Tuning an antibody against a winged helix-turn-helix protein

The target is an ArnR1-like winged helix-turn-helix domain-containing protein from Desulfobacterales, or possibly one domain of it: MSRDIKDIKKDILDQFRAIEGEENDVIPENWLIEEYLPFLNSFEKRDFEKAIKQLAAKGFLKYEMKGSVPKLKLTEKGANLIH

The starting binder is an antibody Fv: VH: EVQLVESGGGLVQPGGSLRLSCAASGFYLEYFPMNWVRQAPGKGLEWVGEIYVKLFLYTTHYAESVKGRFTISRDDSKNSLYLQMNSLKTEDTAVYYCARLGSSKNDNPNSVLHKHPWGQGTTVTVSS VL: DIVMTQTPLSLSVTPGQPASISCKSSQSLLDSDGDNFLNWVLQKPGQSPQRLIYEASNRSSGVPDRFSGSGSGTDFTLKISRVEAEDVGVYYCMQEYYGYTFGQGTKLEIK

Here is the predicted structure of the unmutated complex.
């Protein structure tokens, strides 16, 4: 049942693959808010936070607060990783 | 069914304190930045402040008129938002709204992201 | 701080006639992605505010198509093609480019 942080990173990158993500593309907010996060338990939600920070620290993502939810954007390095 | 309900308003003397609550239903508060907006009698809308999500360490921002006196907090496990008001002044007299102000690009009318809820407001009166 | 200036501050309109409200910001609200961070909010008498328009021109769910928003950068307009009795209230523009700021409001009345 439990996903570890490596599984969560894969889920995030796979969602970008599913939309054929390019640099500066934002992860689909309806997927994140309505289809993904509500089905994580409390430990997995904590690991989601860590996964995002680790992907950002490696330069694959950037995130910003603008609009109704945090925007998770793919970087150029992230786009090269998923293709 | 997306709803915000404020409570905790009342009459308080200048220098007093009051704590407002905002209960969310129909969506998970934890995913959204949240805002307080107020409206003095016969006046326009004034933004009070916002609180970000856990990913941004629950950082807060405030209008200059309330900075240092008001504190926004949230309890995502209770789906609730709070406004602690200290050192109240007569000019703080207003109806206080909680609201989800941020916009989102979403063409699905059934998505919670397409909804932009405001509460009904709770009245704060600061009078000697 | 971004200052939002609305004109007119009051409008009296015969039912069935058009109405137009202008909003000007002290700074551009257009970002590098081509999005304008300008919203229109309506507060009907005795009610809490509700969003009508987001990103300058997009109608919120349930908003009639007689409402339209236009403009870019610093100059924005809300138009009502045919005013109805239910449209009375105060209309605010609101920027979300950097923090949030409301205009002064425009009170719409039926003549």
């Amino acid at each position: 049942m439990s996903r570890d942080i490596k599984d969560i990173k894969k889920d995030i990158l796979d969602q970008f693959r599913a939309i054929e993500g390019e640099e500066n593309d934002v992860i689909p907010e309806n997927w994140l808010i309505e289809e993904y996060l509500p089905f994580l338990n409390s430990f997995e939600k904590r690991d989601f936070e860590k996964a995002i920070k680790q992907l950002a620290a490696k330069g694959f993502l950037k995130y910003e607060m603008k609009g109704s939810v945090p925007k998770l954007k793919l970087t150029e390095k992230g786009a090269n990783l998923i293709h | 069914e997306v709803q915000l309900v404020e409570s905790g308003g009342g009459l308080v003397q200048p220098g007093g304190s009051l704590r407002l609550s905002c209960a969310a239903s129909g969506f998970y508060l934890e995913y959204f930045p949240m805002n307080w907006v107020r409206q003095a009698p016969g006046k326009g809308l004034e933004w009070v402040g916002e609180i970000y999500v856990k990913l941004f360490l629950y950082t807060t921002h405030y209008a200059e008129s309330v900075k240092g006196r008001f504190t926004i907090s949230r309890d995502d496990s209770k789906n609730s938002l709070y406004l602690q008001m200290n050192s109240l002044k007569t000019e703080d007299t207003a109806v206080y709204y909680c609201a989800r102000l941020g916009s989102s690009k979403n063409d699905n009318p059934n998505s919670v992201l397409h909804k932009h809820p405001w509460g009904q407001g709770t009245t704060v009166t600061v009078s000697s | 701080d971004i200052v939002m200036t609305q004109t007119p501050l009051s409008l009296s309109v015969t039912p069935g006639q058009p109405a137009s409200i202008s909003c000007k910001s002290s700074q551009s609200l257009l970002d590098s992605d081509g999005d304008n961070f300008l919203n229109w909010v309506l507060q009907k008498p005795g009610q809490s505010p509700q969003r009508l328009i987001y990103e300058a021109s997009n109608r919120s769910s349930g908003v009639p198509d007689r409402f339209s928003g236009s403009g870019s950068g610093t100059d924005f307009t809300l138009k009502i093609s045919r005013v109805e009795a239910e449209d009375v209230g105060v209309y605010y523009c609101m920027q979300e480019y950097y923090g949030y700021t409301f205009g002064q409001g425009t009170k719409l009345e039926i003549k």

Binder residues are marked HC for heavy chain or LC for light chain and numbered sequentially along each chain, while unmarked residues belong to the target. The site combines a helical surface, including I33, L37, K45, E49 and K53, with a loop from M65 to P70 and the strands on either side. All structures and binding effects here are model predictions, so experiments might tell a different story.

The first step is F to I at HC position 56, in CDR-H2. The starting design has no reliable pose, so the original residues have no known partners. Is this mutation beneficial, detrimental or neutral? Detrimental, by prediction. The variant cannot be placed reliably either, leaving the loss unexplained.

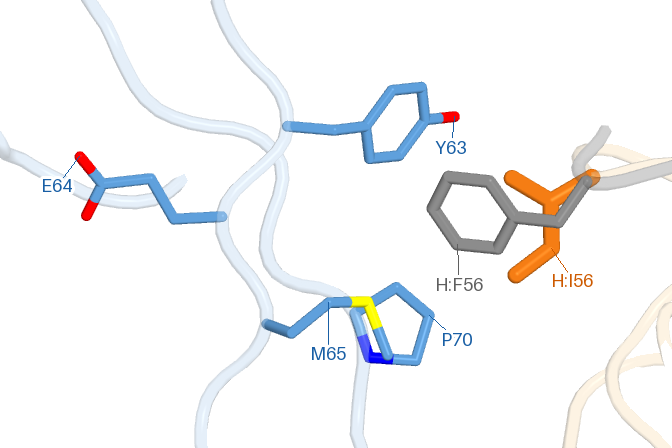
F to I at HC position 56, with the old side chain gray, the new one orange, and target Y63, E64, M65 and P70 blue. The close-ups each come from a single predicted structure, whose polar contacts are dashed; the text goes by what most predictions agree on, which may be fewer bonds.

Does L to F at HC position 113, in CDR-H3, make the starting design stick better? No, predicted binding gets worse. Phenylalanine is bulkier, but without a trustworthy pose we cannot say whether crowding is responsible.

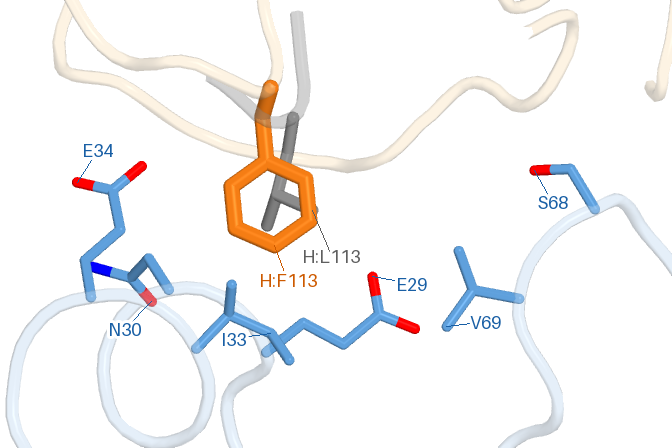
L to F at HC position 113, with target E29, N30, I33 and E34.

Is binding enhanced by combining Y to M at HC position 31, F to R at HC position 56 and F to Q at LC position 37? No, it is predicted to diminish. Three aromatic rings go at once and the pose stays uncertain, so no single mutation takes the blame.

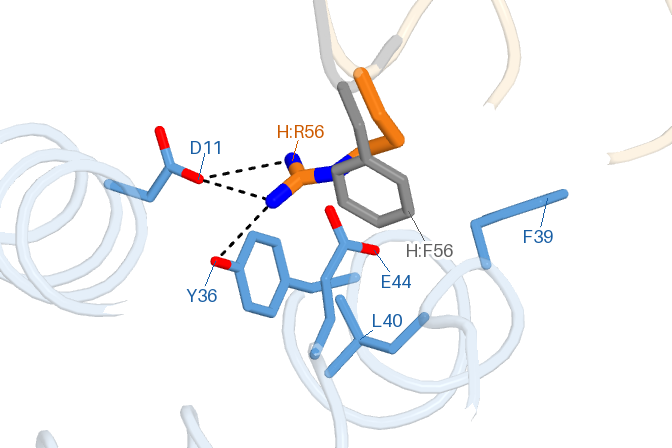
F to R at HC position 56, the old binder overlaid on the new pose, with target Y36, F39 and L40.

Would L to T at HC position 55, with S to I at HC positions 103 and 104, make binding worse or better? Worse, the model says, again without dependable contacts to explain why.

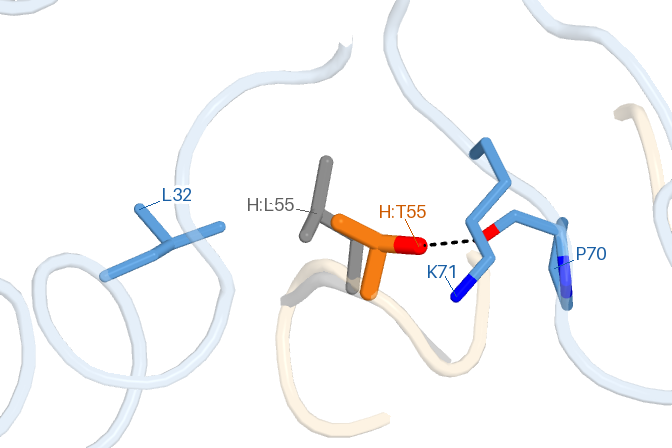
L to T at HC position 55, the old binder overlaid on the new pose, with target L32, P70 and K71.

Does L to F at HC position 55, on its own, help, hurt or do neither? It hurts predicted binding, and the pose remains unresolved. The starting design is still the running best.

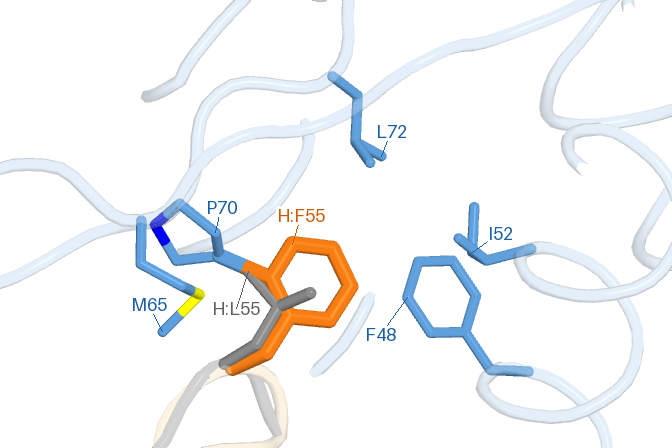
L to F at HC position 55, the old binder overlaid on the new pose, with target F48, I52, M65 and P70.

Does N to S at HC position 106, in CDR-H3, give a better grip? Yes, predicted binding improves, and this becomes the running best. There is now a credible pose, though HC S106 only grazes N30. The smaller side chain may help its loop settle, since so faint a contact explains little.

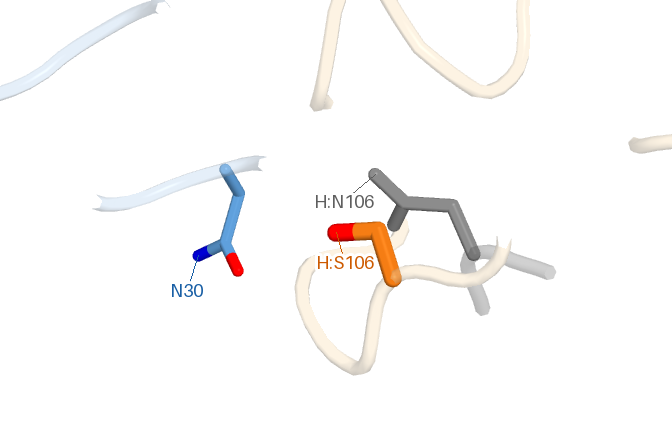
N to S at HC position 106, with target N30.

The next step combines P to A at HC position 33, S to T at HC position 103 and F to L at LC position 37. Beforehand, HC P33 rests against S68, HC S103 brushes G67 and LC F37 leans on K66. Is binding enhanced? Yes, greatly in the model, and all three mutations carry forward.

HC A33 and HC T103 each form a backbone-to-backbone hydrogen bond with S68, while LC L37 keeps the K66 contact. HC R100, HC G102 and HC S104 also engage S68, though HC S104 lets go of E29 and HC V112 leaves E34. Unlike proline, alanine has a backbone NH to donate, which could help the binder close around S68, but the credit belongs to the set.

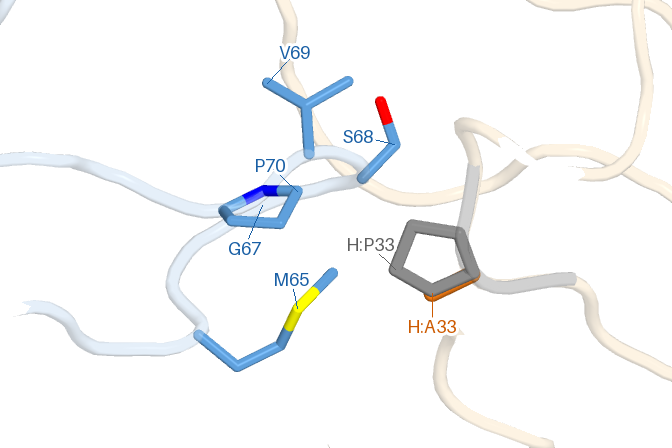
P to A at HC position 33, with target G67, S68 and V69.

HC Y31, in CDR-H1, lies against I33 and L37 and hydrogen bonds to K45. Would Y to I at this position be worse or better? Far worse, by prediction. Isoleucine retains only I33, and HC K105 loses its backbone hydrogen bond to E29. The shorter side chain probably cannot span this helical patch.

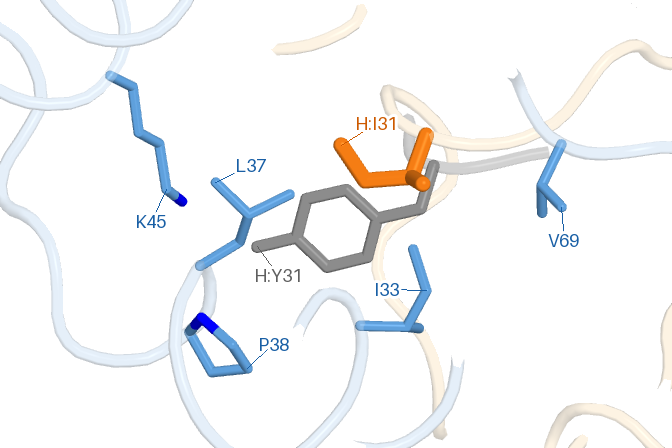
Y to I at HC position 31, with target I33, L37, P38 and K45.

HC Y52, in CDR-H2, touches M65. Is Y to R here beneficial, detrimental or neutral? About neutral in the model, so the running best keeps its tyrosine. Arginine also lies against M65, suggesting that its long carbon stem can stand in for the ring.

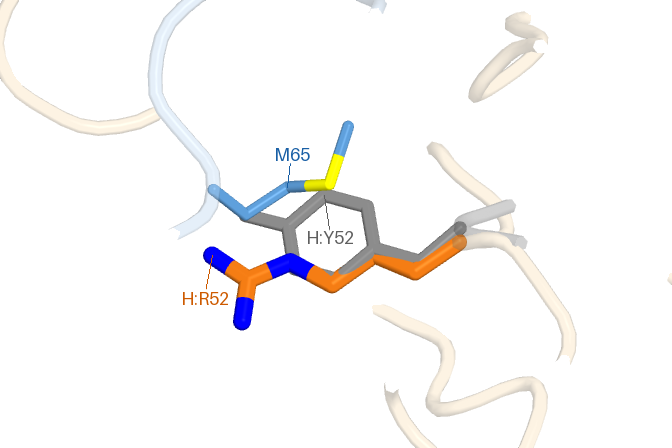
Y to R at HC position 52, with target M65.

Now take F to W at HC position 56, R to S at HC position 100 and S to R at HC position 111. HC F56 nestles among Y63, E64, M65 and P70, HC R100 touches S68, and HC S111 hydrogen bonds to E34. Does the variant stick better? No, predicted binding is far worse, and the pose becomes unreliable. Added bulk or lost contacts could be responsible, but the three effects cannot be separated.

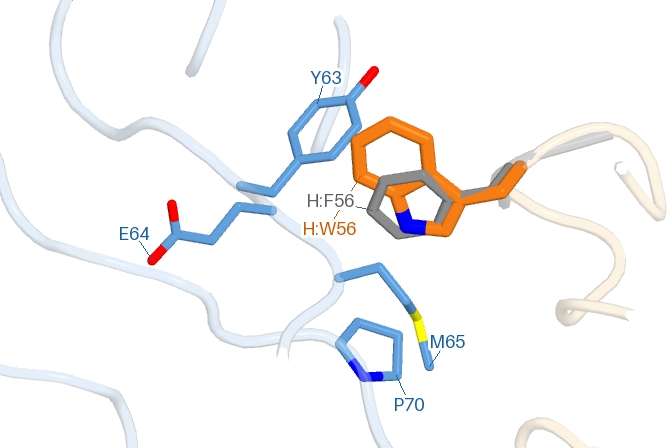
F to W at HC position 56, overlaid on the earlier pose, with target Y63, E64, M65 and P70.

Another step brings Y to F at HC position 28, G to R at HC position 102 and S to G at HC position 106. HC Y28 skims P38, HC S106 skims N30 and E34, and the HC G102 backbone hydrogen bonds to S68. Is binding enhanced? No, it is predicted to fall sharply, with no dependable pose left. Arginine may not fit where glycine approaches the target loop, although this step does not isolate it.

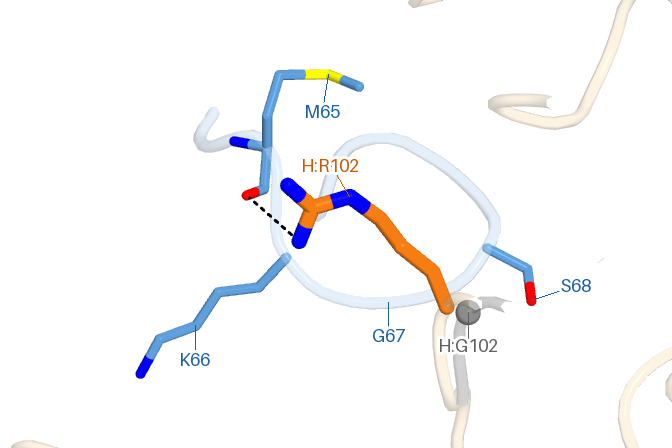
G to R at HC position 102, with target M65, K66, G67 and S68.

HC L57, in CDR-H2, has no consistent partner on the target. Would L to D here make binding worse or better? Far better, the model predicts, and this becomes the running best. HC D57 forms a salt bridge with K53, and HC K54 gains one with E49. The aspartate also sits near the negative E49, but the two new charge pairs seem to outweigh that repulsion.

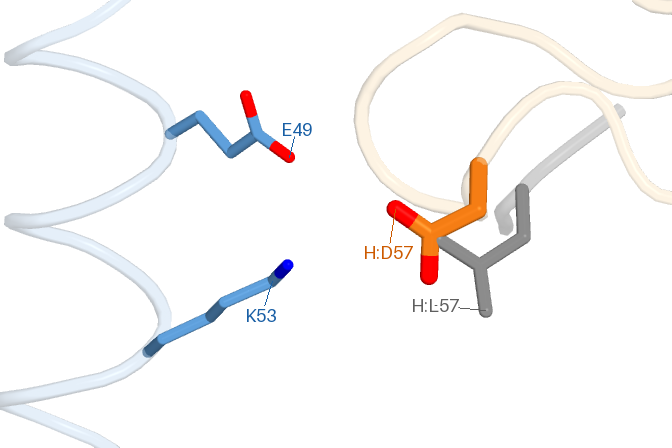
L to D at HC position 57, with target E49 and K53.

Consider Y to D at HC position 28, Y to F at HC position 31 and D to E at LC position 33. HC Y28 grazes P38, while HC Y31 covers I33, L37 and P38 and hydrogen bonds to K45 and the L37 backbone. LC D33 pairs with K66 and K73, close to the like-charged E64. Is the combination helpful, harmful or neutral? Roughly neutral by prediction, so it is not kept.

HC F31 lacks the hydrogen bonds but rests against I33, L37, P38 and K45, and HC D28 still hardly reaches P38. LC E33 stays near E64 and keeps only the K73 bridge, while HC D57 loses its bridge to K53. Preserved ring packing may cushion these losses, though the contacts do not fully explain the tie.

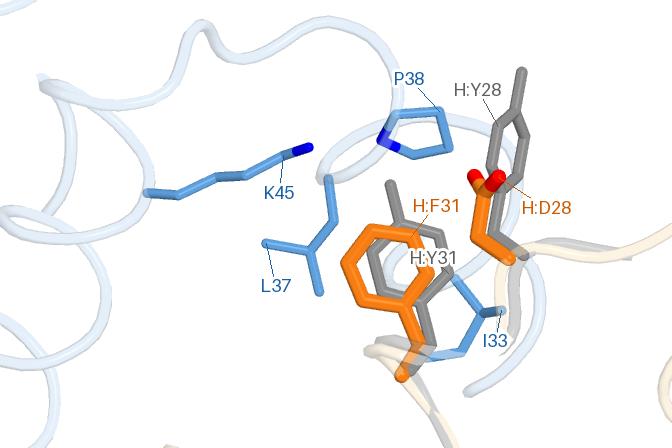
Y to F at HC position 31 and Y to D at HC position 28, with target I33, L37, P38 and K45.

Next come Y to K at HC position 31, F to W at HC position 32 and F to H at HC position 56. HC Y31 holds the helical patch, HC F32 touches I33, S68 and V69, and HC F56 sits against Y63, E64, M65 and P70. Does this improve the grip? No, predicted binding is far worse and the pose is no longer credible. Disturbing three packing residues together is probably too much.

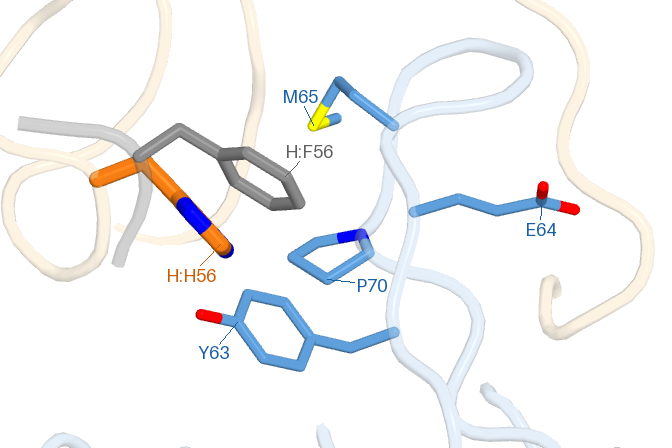
F to H at HC position 56, overlaid on the earlier pose, with target Y63, E64, M65 and P70.

HC V53 touches P70, while HC T103 and HC S104 hydrogen bond to S68. Is binding enhanced by V to I at HC position 53, T to I at HC position 103 and S to H at HC position 104? No, it is diminished in the model.

HC I53 adds M65, HC Y31 now presses on K45, and HC H104 touches G67 through V69 while hydrogen bonding to E29 and the S68 backbone. However, HC I103 loses steady contact, and the links from HC K54 to E49 and HC K105 to E29 disappear. The new contacts apparently do not repay those losses.

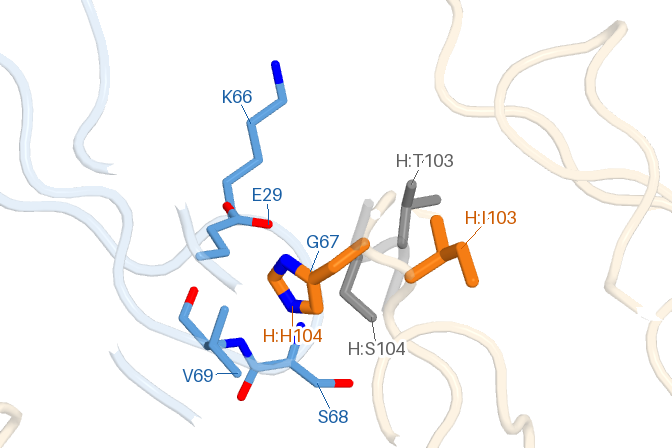
S to H at HC position 104 and T to I at HC position 103, with target E29, G67, S68 and V69.

Would F to R at HC position 56 alone, replacing the ring against Y63, E64, M65 and P70, be worse or better? Far worse, by prediction. Arginine keeps only Y63 and M65, HC L55 loses Y63, and HC T103 loses its backbone bond to S68. The nonpolar ring likely fills this spot and steadies its neighbours in a way that a flexible, charged chain cannot.

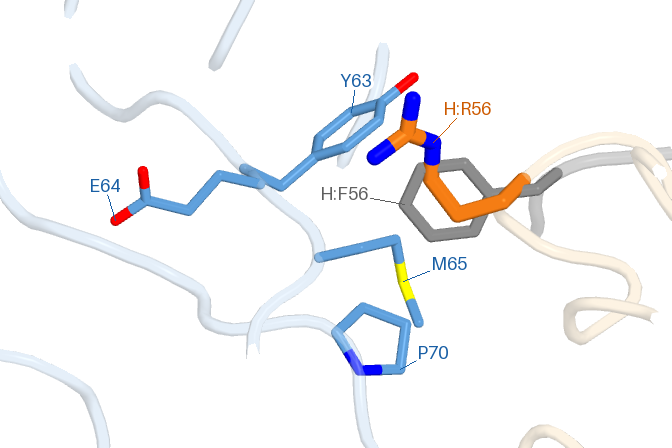
F to R at HC position 56, with target Y63, E64, M65 and P70.

HC F32, in CDR-H1, spans helical I33 and loop residues S68 and V69. Is F to R here beneficial, detrimental or neutral? Detrimental in the model. Arginine only brushes those three and E34. HC Y31 loses its I33 contact and K45 hydrogen bond, and HC D57 loses its salt bridge. New packing between HC E30 and K45 and a backbone bond from HC V112 to E34 seem too little to replace the ring.

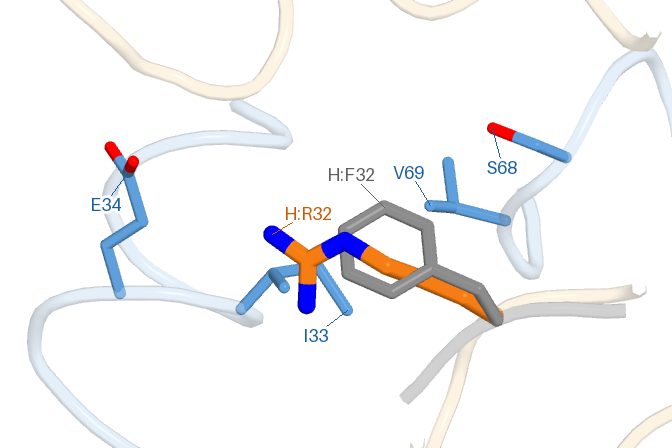
F to R at HC position 32, with target I33, E34, S68 and V69.

Does Y to V at HC position 31, where tyrosine reaches I33, L37, P38 and K45, make the binder stick better? No, predicted binding worsens. Valine keeps I33 and L37 but gives up P38 and both hydrogen bonds. HC V112 gains contact with E34, while HC K105 loses its bond to E29. As with isoleucine, limited reach is the likely problem.

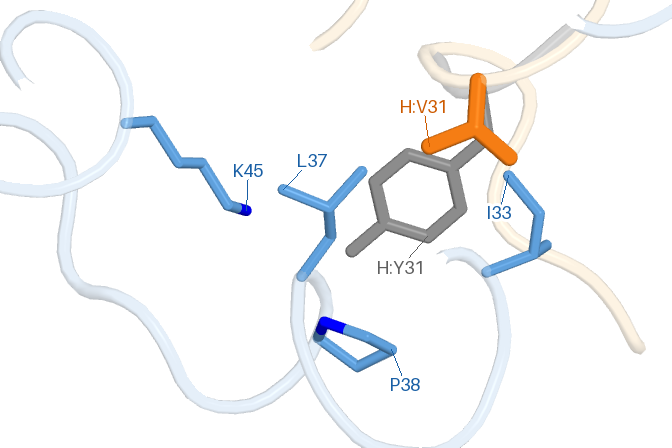
Y to V at HC position 31, with target I33, L37, P38 and K45.

The best design overall carries P to A at HC position 33, L to D at HC position 57, S to T at HC position 103, N to S at HC position 106 and F to L at LC position 37. It has a confidently modelled interface and is predicted to bind far better than the start.

Its sequence is: VH: EVQLVESGGGLVQPGGSLRLSCAASGFYLEYFAMNWVRQAPGKGLEWVGEIYVKLFDYTTHYAESVKGRFTISRDDSKNSLYLQMNSLKTEDTAVYYCARLGTSKSDNPNSVLHKHPWGQGTTVTVSS VL: DIVMTQTPLSLSVTPGQPASISCKSSQSLLDSDGDNLLNWVLQKPGQSPQRLIYEASNRSSGVPDRFSGSGSGTDFTLKISRVEAEDVGVYYCMQEYYGYTFGQGTKLEIK

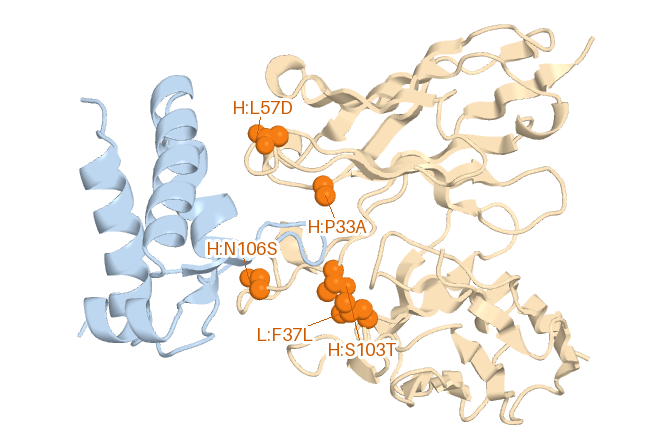
The whole final complex, with the target pale blue, the binder pale orange and side chains that differ from the start as orange spheres.

Against this target, the predictions favor aromatic rings at the main packing positions: tyrosine, or perhaps phenylalanine, at HC position 31, and phenylalanine at HC positions 32 and 56. They also favor a close, hydrogen-bonded fit around S68, supplied by the small residues HC A33, HC G102, HC T103 and HC S104, with serine preferred over asparagine at nearby HC position 106.

Complementary charges complete the predicted interface. HC D57 and HC K54 meet K53 and E49, HC E30 meets K45, and LC D31, LC D33 and LC D35 gather around K66. The predictions argue against short branched residues at HC position 31 and arginine at HC positions 32 or 56, although HC position 52 tolerates it. Extra bulk at HC positions 102 to 104 also looks risky, with the caveat that this evidence comes only from combined mutations.